# Designing a nanobody against a DUF4326 protein

How can a nanobody cover a surface that mixes greasy side chains with charged ones? Burying nonpolar groups is generally favorable, but a charge stripped of water needs a partner in return. This site on a DUF4326 domain-containing protein from Pedobacter sp. BS3 is largely helical and makes both demands.

Target: MLPAAIPVRVQRKRVKGWKIPENTVYVGRGSRWGNPFRVIQYSDKKWAIKTDGSDKCSEILTKHCHAVYDTKQEAVIDAIKCYGFWLLPYSHKEGSMMDFYQSMVVMDDALLSLKGKHLACWCGLDEQCHADLLLKLVNG

Starting nanobody: DVQLQASGGGSVQAGGSLRLSCVASQNISSFSYIGWYRQVPGSQRERVALILVDLIYYAGSVEGRFTISRDNAKNSIYLQMNNLKPEDSAVYYCRALKDSTYWGQGTQVTVSS

Here is the predicted structure of the unmutated complex.
Amino acid sequence: MLPAAIPVRVQRKRVKGWKIPENTVYVGRGSRWGNPFRVIQYSDKKWAIKTDGSDKCSEILTKHCHAVYDTKQEAVIDAIKCYGFWLLPYSHKEGSMMDFYQSMVVMDDALLSLKGKHLACWCGLDEQCHADLLLKLVNG
Amino acid sequence: DVQLQASGGGSVQAGGSLRLSCVASQNISSFSYIGWYRQVPGSQRERVALILVDLIYYAGSVEGRFTISRDNAKNSIYLQMNNLKPEDSAVYYCRALKDSTYWGQGTQVTVSS
């Protein structure tokens, strides 16, 4: 009996002819799974987390992250934590006809669609990435 | 198939405490996310507390008063609710993600002035 393949991260590469492998989902910038909490270098030895300025991202950033970080690694760790809190439905949209119940079911279905699949992003395989959180979340 | 049974609700005076329990029919050690939600009649459900892998999140309105926890040996998920307020009155539901989405049936919490 053959063992099931273990889902892993895949690094998307900028080479002509590179194609996403079979059983792989792109989860980086531009996809619905992209991390809106971006680490930037604030000054020579300080890092910060930049967002899209939405109320949801701003609330999470203020509550769970620092204004400035002394290392890139600390900023990346907290950006991934903030991503985890961002990922699930926070509240219903103003004026939406879809109730909160239906939006949670849609999100759970989307997460489960990643189960058993490799996850691709631009991050190097030696870097911490929100894709690591997604892998653990859906594959256990 | 997983079933979640919620309990521990009841009536309490403001300032009181309650502990909600959610017992799973299967081993919960493999659950990826576990949460408590609440719903007031006429409103949509709102997220109260969440364990996402190893991260814990609380709604701002309950932070410092509520504590989510799990006991894998007892296949149980808990919500300890302290310093209860009338606005905490709601039906409380546990939710878990594993191979599918699972909801508990809910347990009523009523906080009187």

All structures and outcomes here come from computation, and none has been measured. Residues are numbered sequentially along each chain, not by an antibody scheme. Every change is in the binder and is made on the reference, the best design so far.

## Thr101→Tyr

Problem: Is Thr101→Tyr predicted to improve on the starting reference?

Solution: No, it is a step backward. In CDR3, Thr101 hydrogen-bonds to target Asp108. Tyrosine instead bonds to the backbone of target Asp108 and Asp109 and rests against Leu112, while binder Leu97 loses target Leu111. The ring may crowd the loop.

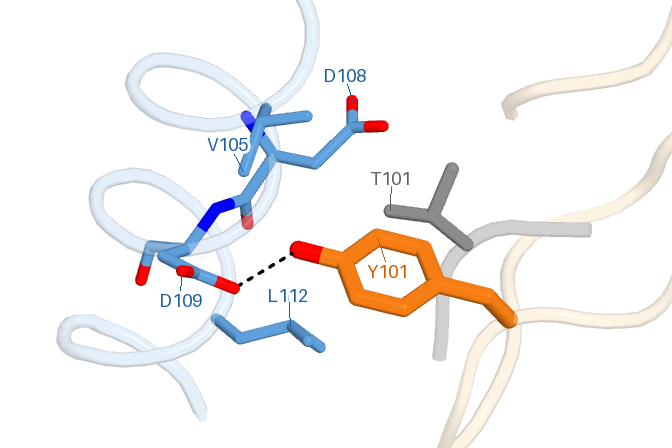
Thr101→Tyr near target Asp108, Asp109 and Leu112, with the old side chain gray, the new one orange and target residues blue. Only one of the repeated predictions is pictured each time, with dashes for its possible hydrogen bonds; the discussion ignores those that don't recur across predictions.

## Asp99→Leu

Problem: True or false: Asp99→Leu is predicted to bind less tightly than the reference.

Solution: True, by a wide margin. Asp99 in CDR3 only grazes target Leu112. Leucine might seem a natural partner there, but the mutant cannot be placed reliably on the target.

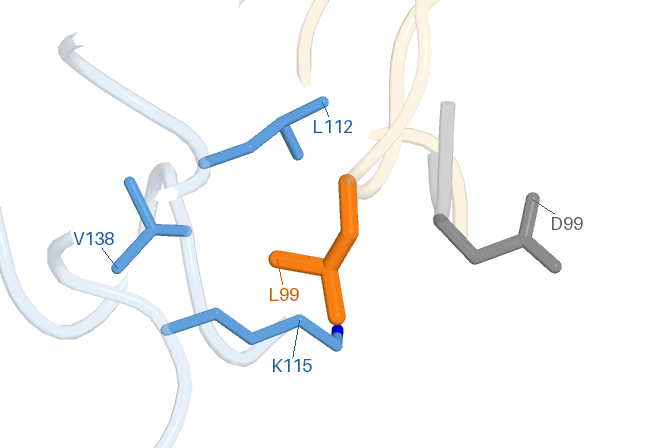
Asp99→Leu laid onto the earlier pose, near target Leu112, Lys115 and Val138.

## Asp99→Phe

Problem: How does Asp99→Phe change predicted affinity?

Solution: It probably lowers it sharply. Again no dependable binding arrangement emerges. Two hydrophobic replacements faring alike suggests that aspartate supports the loop's shape or suits an exposed position.

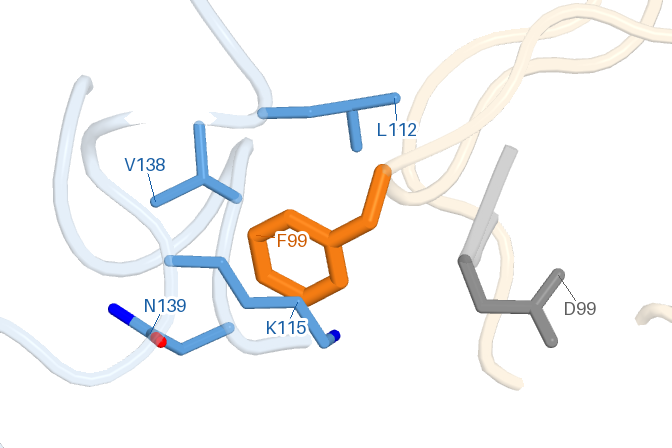
Asp99→Phe laid onto the earlier pose, near target Leu112, Lys115 and Val138.

## Thr101→Ser

Problem: Where does Thr101→Ser rank in predicted binding?

Solution: Level with the reference, which stays. Serine keeps the hydrogen bond to target Asp108, so threonine's methyl group appears dispensable.

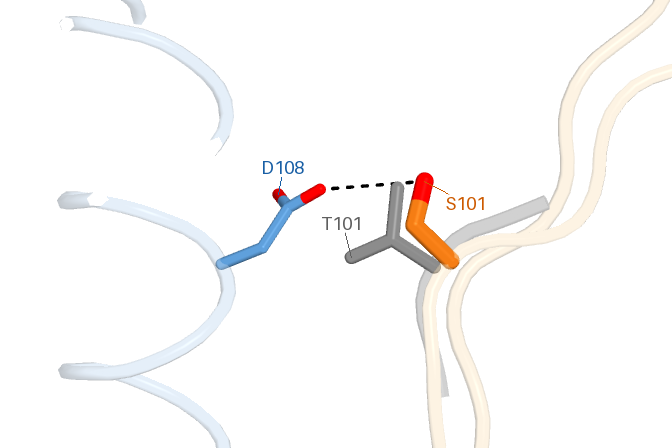
Thr101→Ser beside target Asp108.

## Thr101→Asn

Problem: Is Thr101→Asn deleterious to predicted binding?

Solution: Yes, severely. Asparagine can donate hydrogen bonds, yet the modelled complex becomes uncertain. Taken with tyrosine and serine, this suggests that a short, hydroxyl-bearing side chain best meets target Asp108.

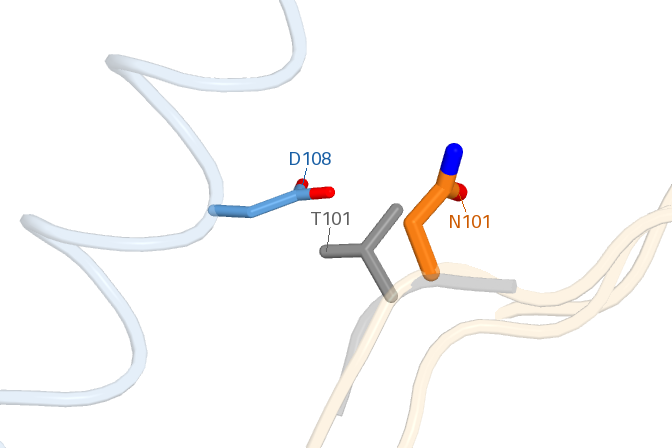
Thr101→Asn beside target Asp108.

## Ser32→Thr + Arg95→Trp + Leu97→Phe

Problem: Is this triple mutant expected to improve on the reference?

Solution: No, it is a large step backward. In the reference, CDR1's Ser32 touches target Leu137. In CDR3, Arg95 forms a salt bridge with target Asp108, and Leu97 lies against target Leu111 and Leu112. The mutant has no trustworthy placement. Lost charge or added bulk could be responsible, but the changes cannot be separated.

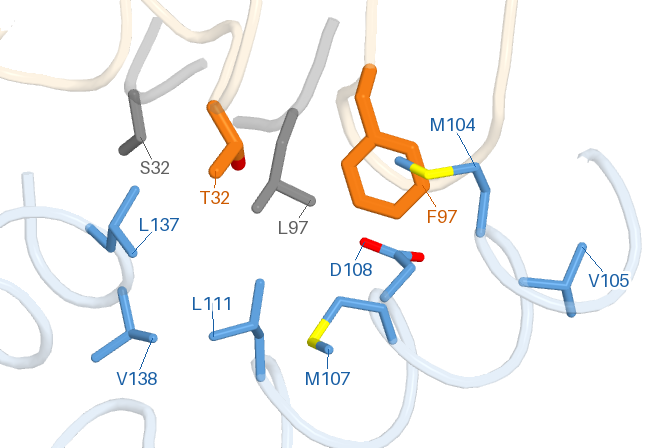
Leu97→Phe and Ser32→Thr near target Asp108, Leu111 and Leu137.

## Leu50→Trp

Problem: True or false: Leu50→Trp weakens predicted binding.

Solution: False; it is roughly equal, and the reference stays. This CDR2 position trades target Leu88 for Phe85, and binder Tyr57 gains target Lys81. However, binder Glu63 loses its salt bridge to target Lys63, and binder Leu97 loses target Leu111. Gains and losses may cancel.

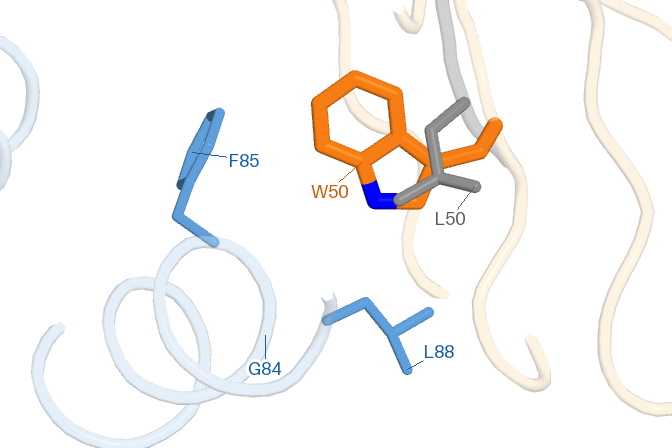
Leu50→Trp near target Gly84, Phe85 and Leu88.

## Leu55→Met

Problem: What does Leu55→Met do to computed affinity?

Solution: It probably leaves it unchanged, so leucine stays. In CDR2, methionine keeps leucine's contact with target Lys81 and adds Leu133, while binder Leu97 loses target Leu111. A flexible side chain of similar size seems tolerated.

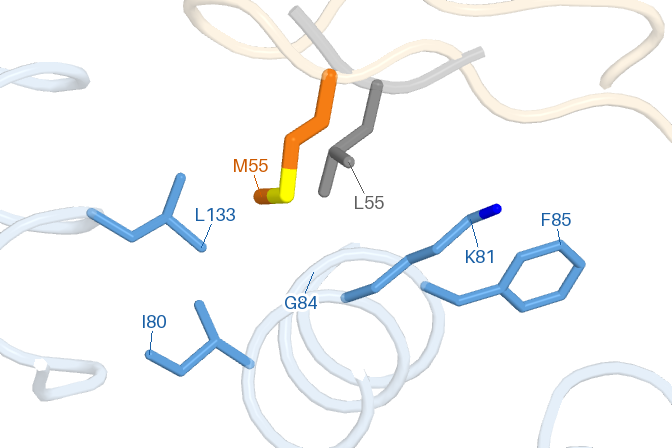
Leu55→Met near target Lys81 and Leu133.

## Ser32→Trp + Arg95→Ile + Lys98→Trp

Problem: How does this combination rank in predicted binding?

Solution: Below the reference. The nanobody sits differently, with Trp32 against target Lys81, Gly84 and Leu133 rather than Leu137. Ile95 cannot replace the salt bridge to target Asp108 and finds no lasting contact, while Trp98 only brushes target Leu88. No single change can be blamed.

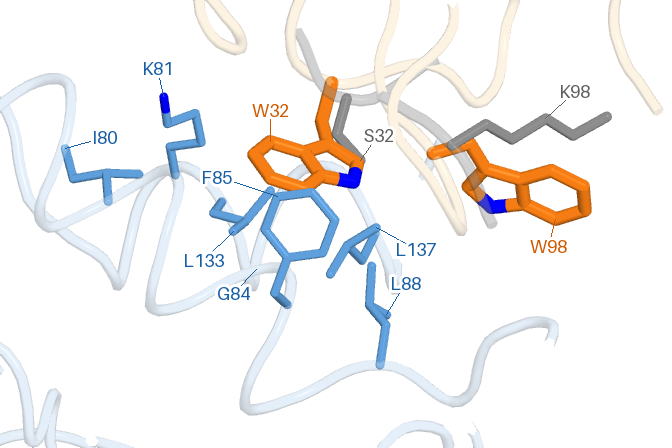
Ser32→Trp and Lys98→Trp near target Lys81, Gly84, Leu88 and Leu133, with the old binder laid onto the new pose.

## Lys98→Tyr

Problem: Is Lys98→Tyr expected to harm binding?

Solution: No, it is advantageous and becomes the reference. Lys98 in CDR3 hardly reaches target Leu112 and Lys115, whereas Tyr98 makes a hydrogen bond with Lys115 involving the backbone. Removing a positive charge near that lysine may also help.

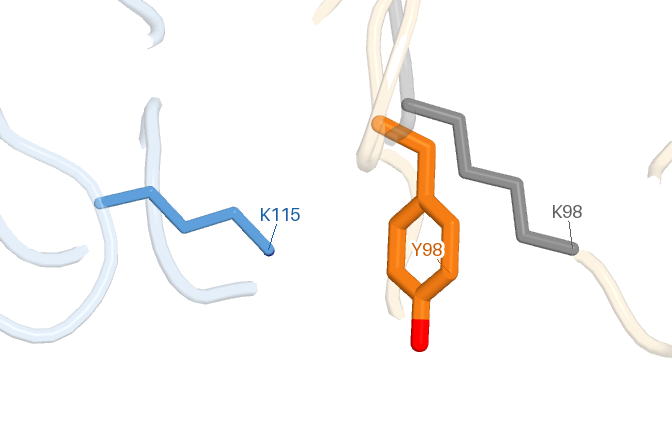
Lys98→Tyr beside target Lys115.

## Ser32→Ile

Problem: Is Ser32→Ile a predicted improvement on the Tyr98 reference?

Solution: No, it is a setback. Here Ser32 hydrogen-bonds to the backbone of target Lys136. Isoleucine gives that up, keeping target Leu137 and adding Val138. Binder Tyr33 and Asp54 gain polar links to target Asp108 and Lys136, respectively, but binder Leu50 and Leu52 lose target Leu88 and Gly84. In this setting, the losses apparently outweigh the gains.

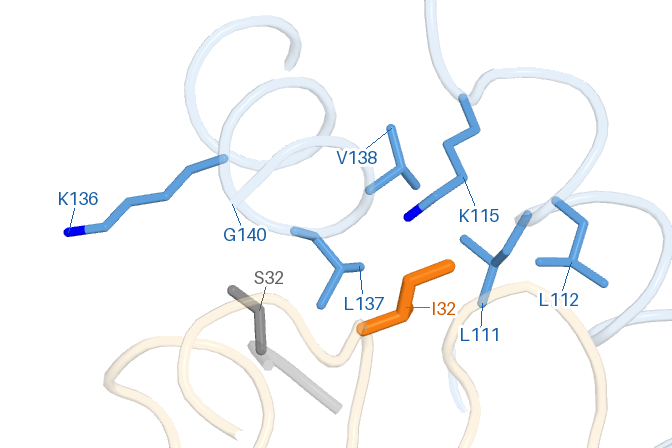
Ser32→Ile near target Lys136, Leu137 and Val138.

## Ser32→Gln + Ile56→Ala + Arg95→His

Problem: True or false: this mutant is predicted to bind less tightly than the reference.

Solution: True, much less tightly. Gln32 touches target Lys136, Leu137 and Gly140 but lacks serine's hydrogen bond. Position 56 in CDR2 has no consistent contact before or after. His95 meets target Met104 without bridging to Asp108, a plausible cost that this mutant does not isolate.

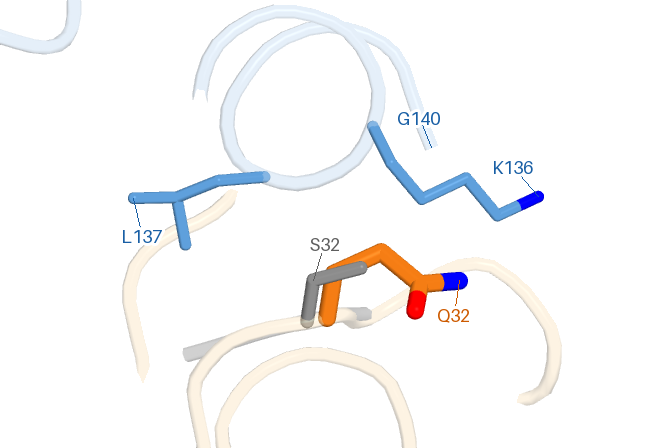
Ser32→Gln near target Lys136, Leu137 and Gly140.

## Leu52→Met

Problem: How does Leu52→Met affect modelled affinity?

Solution: It probably raises it, and Met52 is carried forward. In CDR2, leucine touches target Gly84 and Leu137; methionine touches Gly84 and Leu88. Its unbranched chain may settle more easily over the space that glycine leaves open.

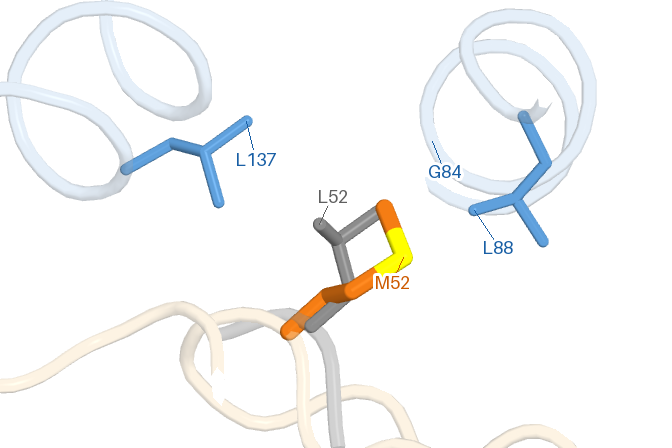
Leu52→Met near target Gly84, Leu88 and Leu137.

## Leu55→Tyr

Problem: Where does Leu55→Tyr stand in predicted binding?

Solution: Below the Met52 reference. Tyrosine keeps target Lys81 but exchanges Gly84 for Leu133, while binder Met52 gains target Leu137. Methionine reached Leu133 without penalty, so the rigid, polar-tipped ring may be the difficulty.

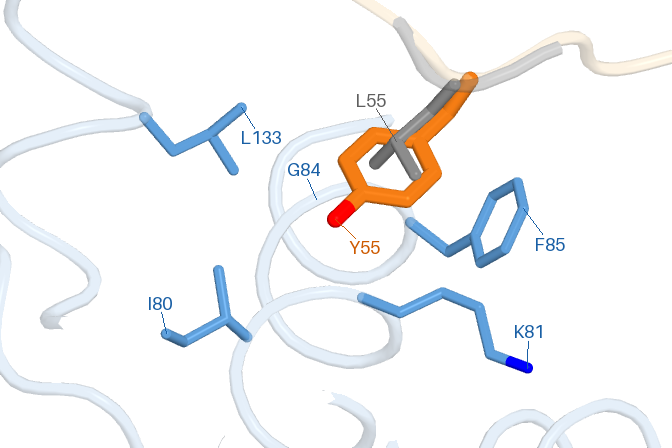
Leu55→Tyr near target Lys81, Gly84 and Leu133.

## Ser32→Ile + Tyr57→Phe + Arg95→Lys

Problem: Is this combination deleterious to computed binding?

Solution: No, it is beneficial, and all three changes enter the reference. Ile32 again exchanges the bond to target Lys136 for contact with Val138. Phe57 in CDR2 retains target Phe85 and Leu88 without a hydroxyl. Lys95 lets go of target Met104 but preserves the Asp108 salt bridge. Binder Tyr33 leaves target Leu111 and Leu137 to hydrogen-bond with Asp108, and framework Gln44 bonds to the backbone of target Tyr101.

Ile32 alone was unfavorable before Met52 arrived, so its effect may depend on its neighbors, or the other changes may outweigh it.

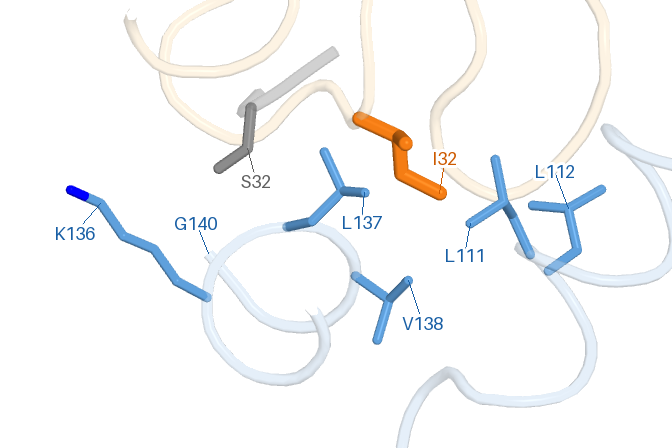
Ser32→Ile near target Lys136, Leu137 and Val138.

## Asp54→Tyr

Problem: Does Asp54→Tyr improve predicted binding over the reference?

Solution: No, the two are about equal, and aspartate stays. Asp54 in CDR2 skims target Lys136, and tyrosine merely skims Lys81 and Leu133. Binder Val53 loses target Lys136. Position 54 seems peripheral.

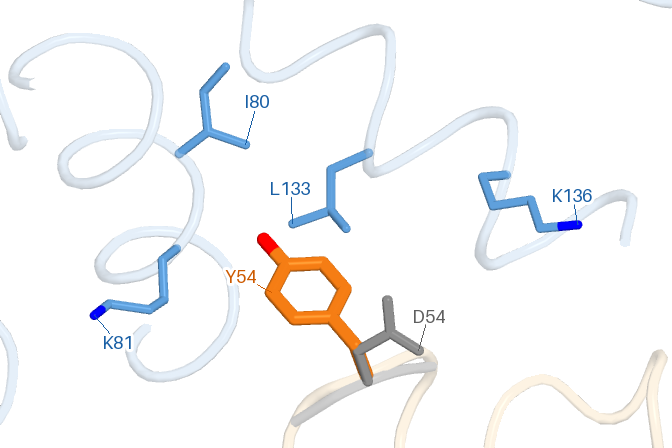
Asp54→Tyr near target Lys81, Leu133 and Lys136.

## Leu55→Val

Problem: True or false: Leu55→Val reduces predicted affinity.

Solution: True, and greatly, so leucine stays. Valine still touches target Gly84 and Phe85, but binder Phe57 loses target Phe85 and framework Tyr37 loses target Phe100, while binder Gln44 gains target Met97. The shorter side chain may disturb neighboring packing, though the contacts hardly explain so large a drop.

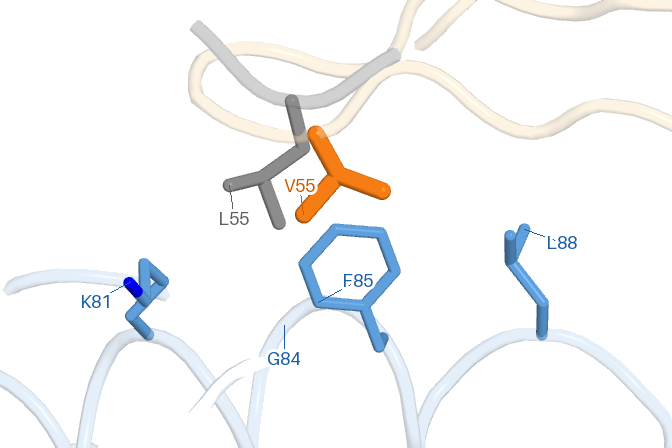
Leu55→Val near target Gly84, Phe85 and Leu88.

## The resulting design

The best design carries Ser32→Ile + Leu52→Met + Tyr57→Phe + Arg95→Lys + Lys98→Tyr. It is predicted to bind far better than the start, with a confidently modelled interface.

Final nanobody: DVQLQASGGGSVQAGGSLRLSCVASQNISSFIYIGWYRQVPGSQRERVALIMVDLIFYAGSVEGRFTISRDNAKNSIYLQMNNLKPEDSAVYYCKALYDSTYWGQGTQVTVSS

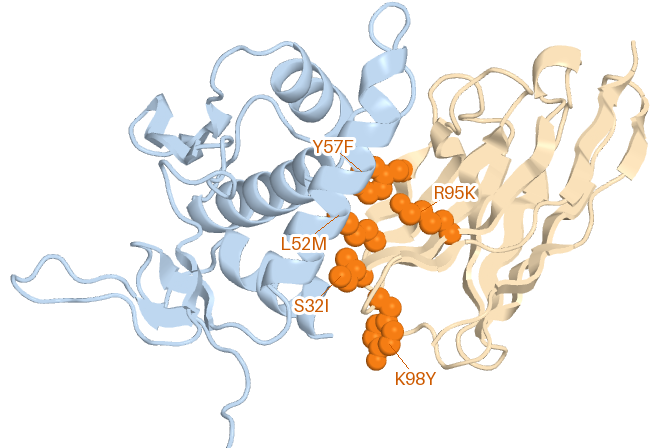
The final complex, with the target pale blue, the binder pale orange and side chains that differ from the start as orange spheres.

## What this target wants

The predictions favor nonpolar CDR2 side chains over target Gly84, Phe85 and Leu88: methionine at 52, leucine or methionine at 55, and an aromatic ring at 57. Binder Ile32 and Val53 cover target Leu137, and Leu97 covers target Leu111 and Leu112. In the framework, Tyr37, Arg47 and Trp103 meet the target's Phe100 and Met104 patch, while Glu63 pairs with target Lys63.

Around target Asp108, the predictions favor polar partners: lysine or arginine at binder position 95, and threonine or serine at 101. Tyrosine is preferred to lysine at 98, although its bond to target Lys115 is not evident in the final model.

They disfavor leucine or phenylalanine at binder position 99, tyrosine or asparagine at 101, and valine or tyrosine at 55. Every mutant lacking arginine or lysine at 95 also fares worse, though always with other changes present. Position 32 is best judged together with its neighbors.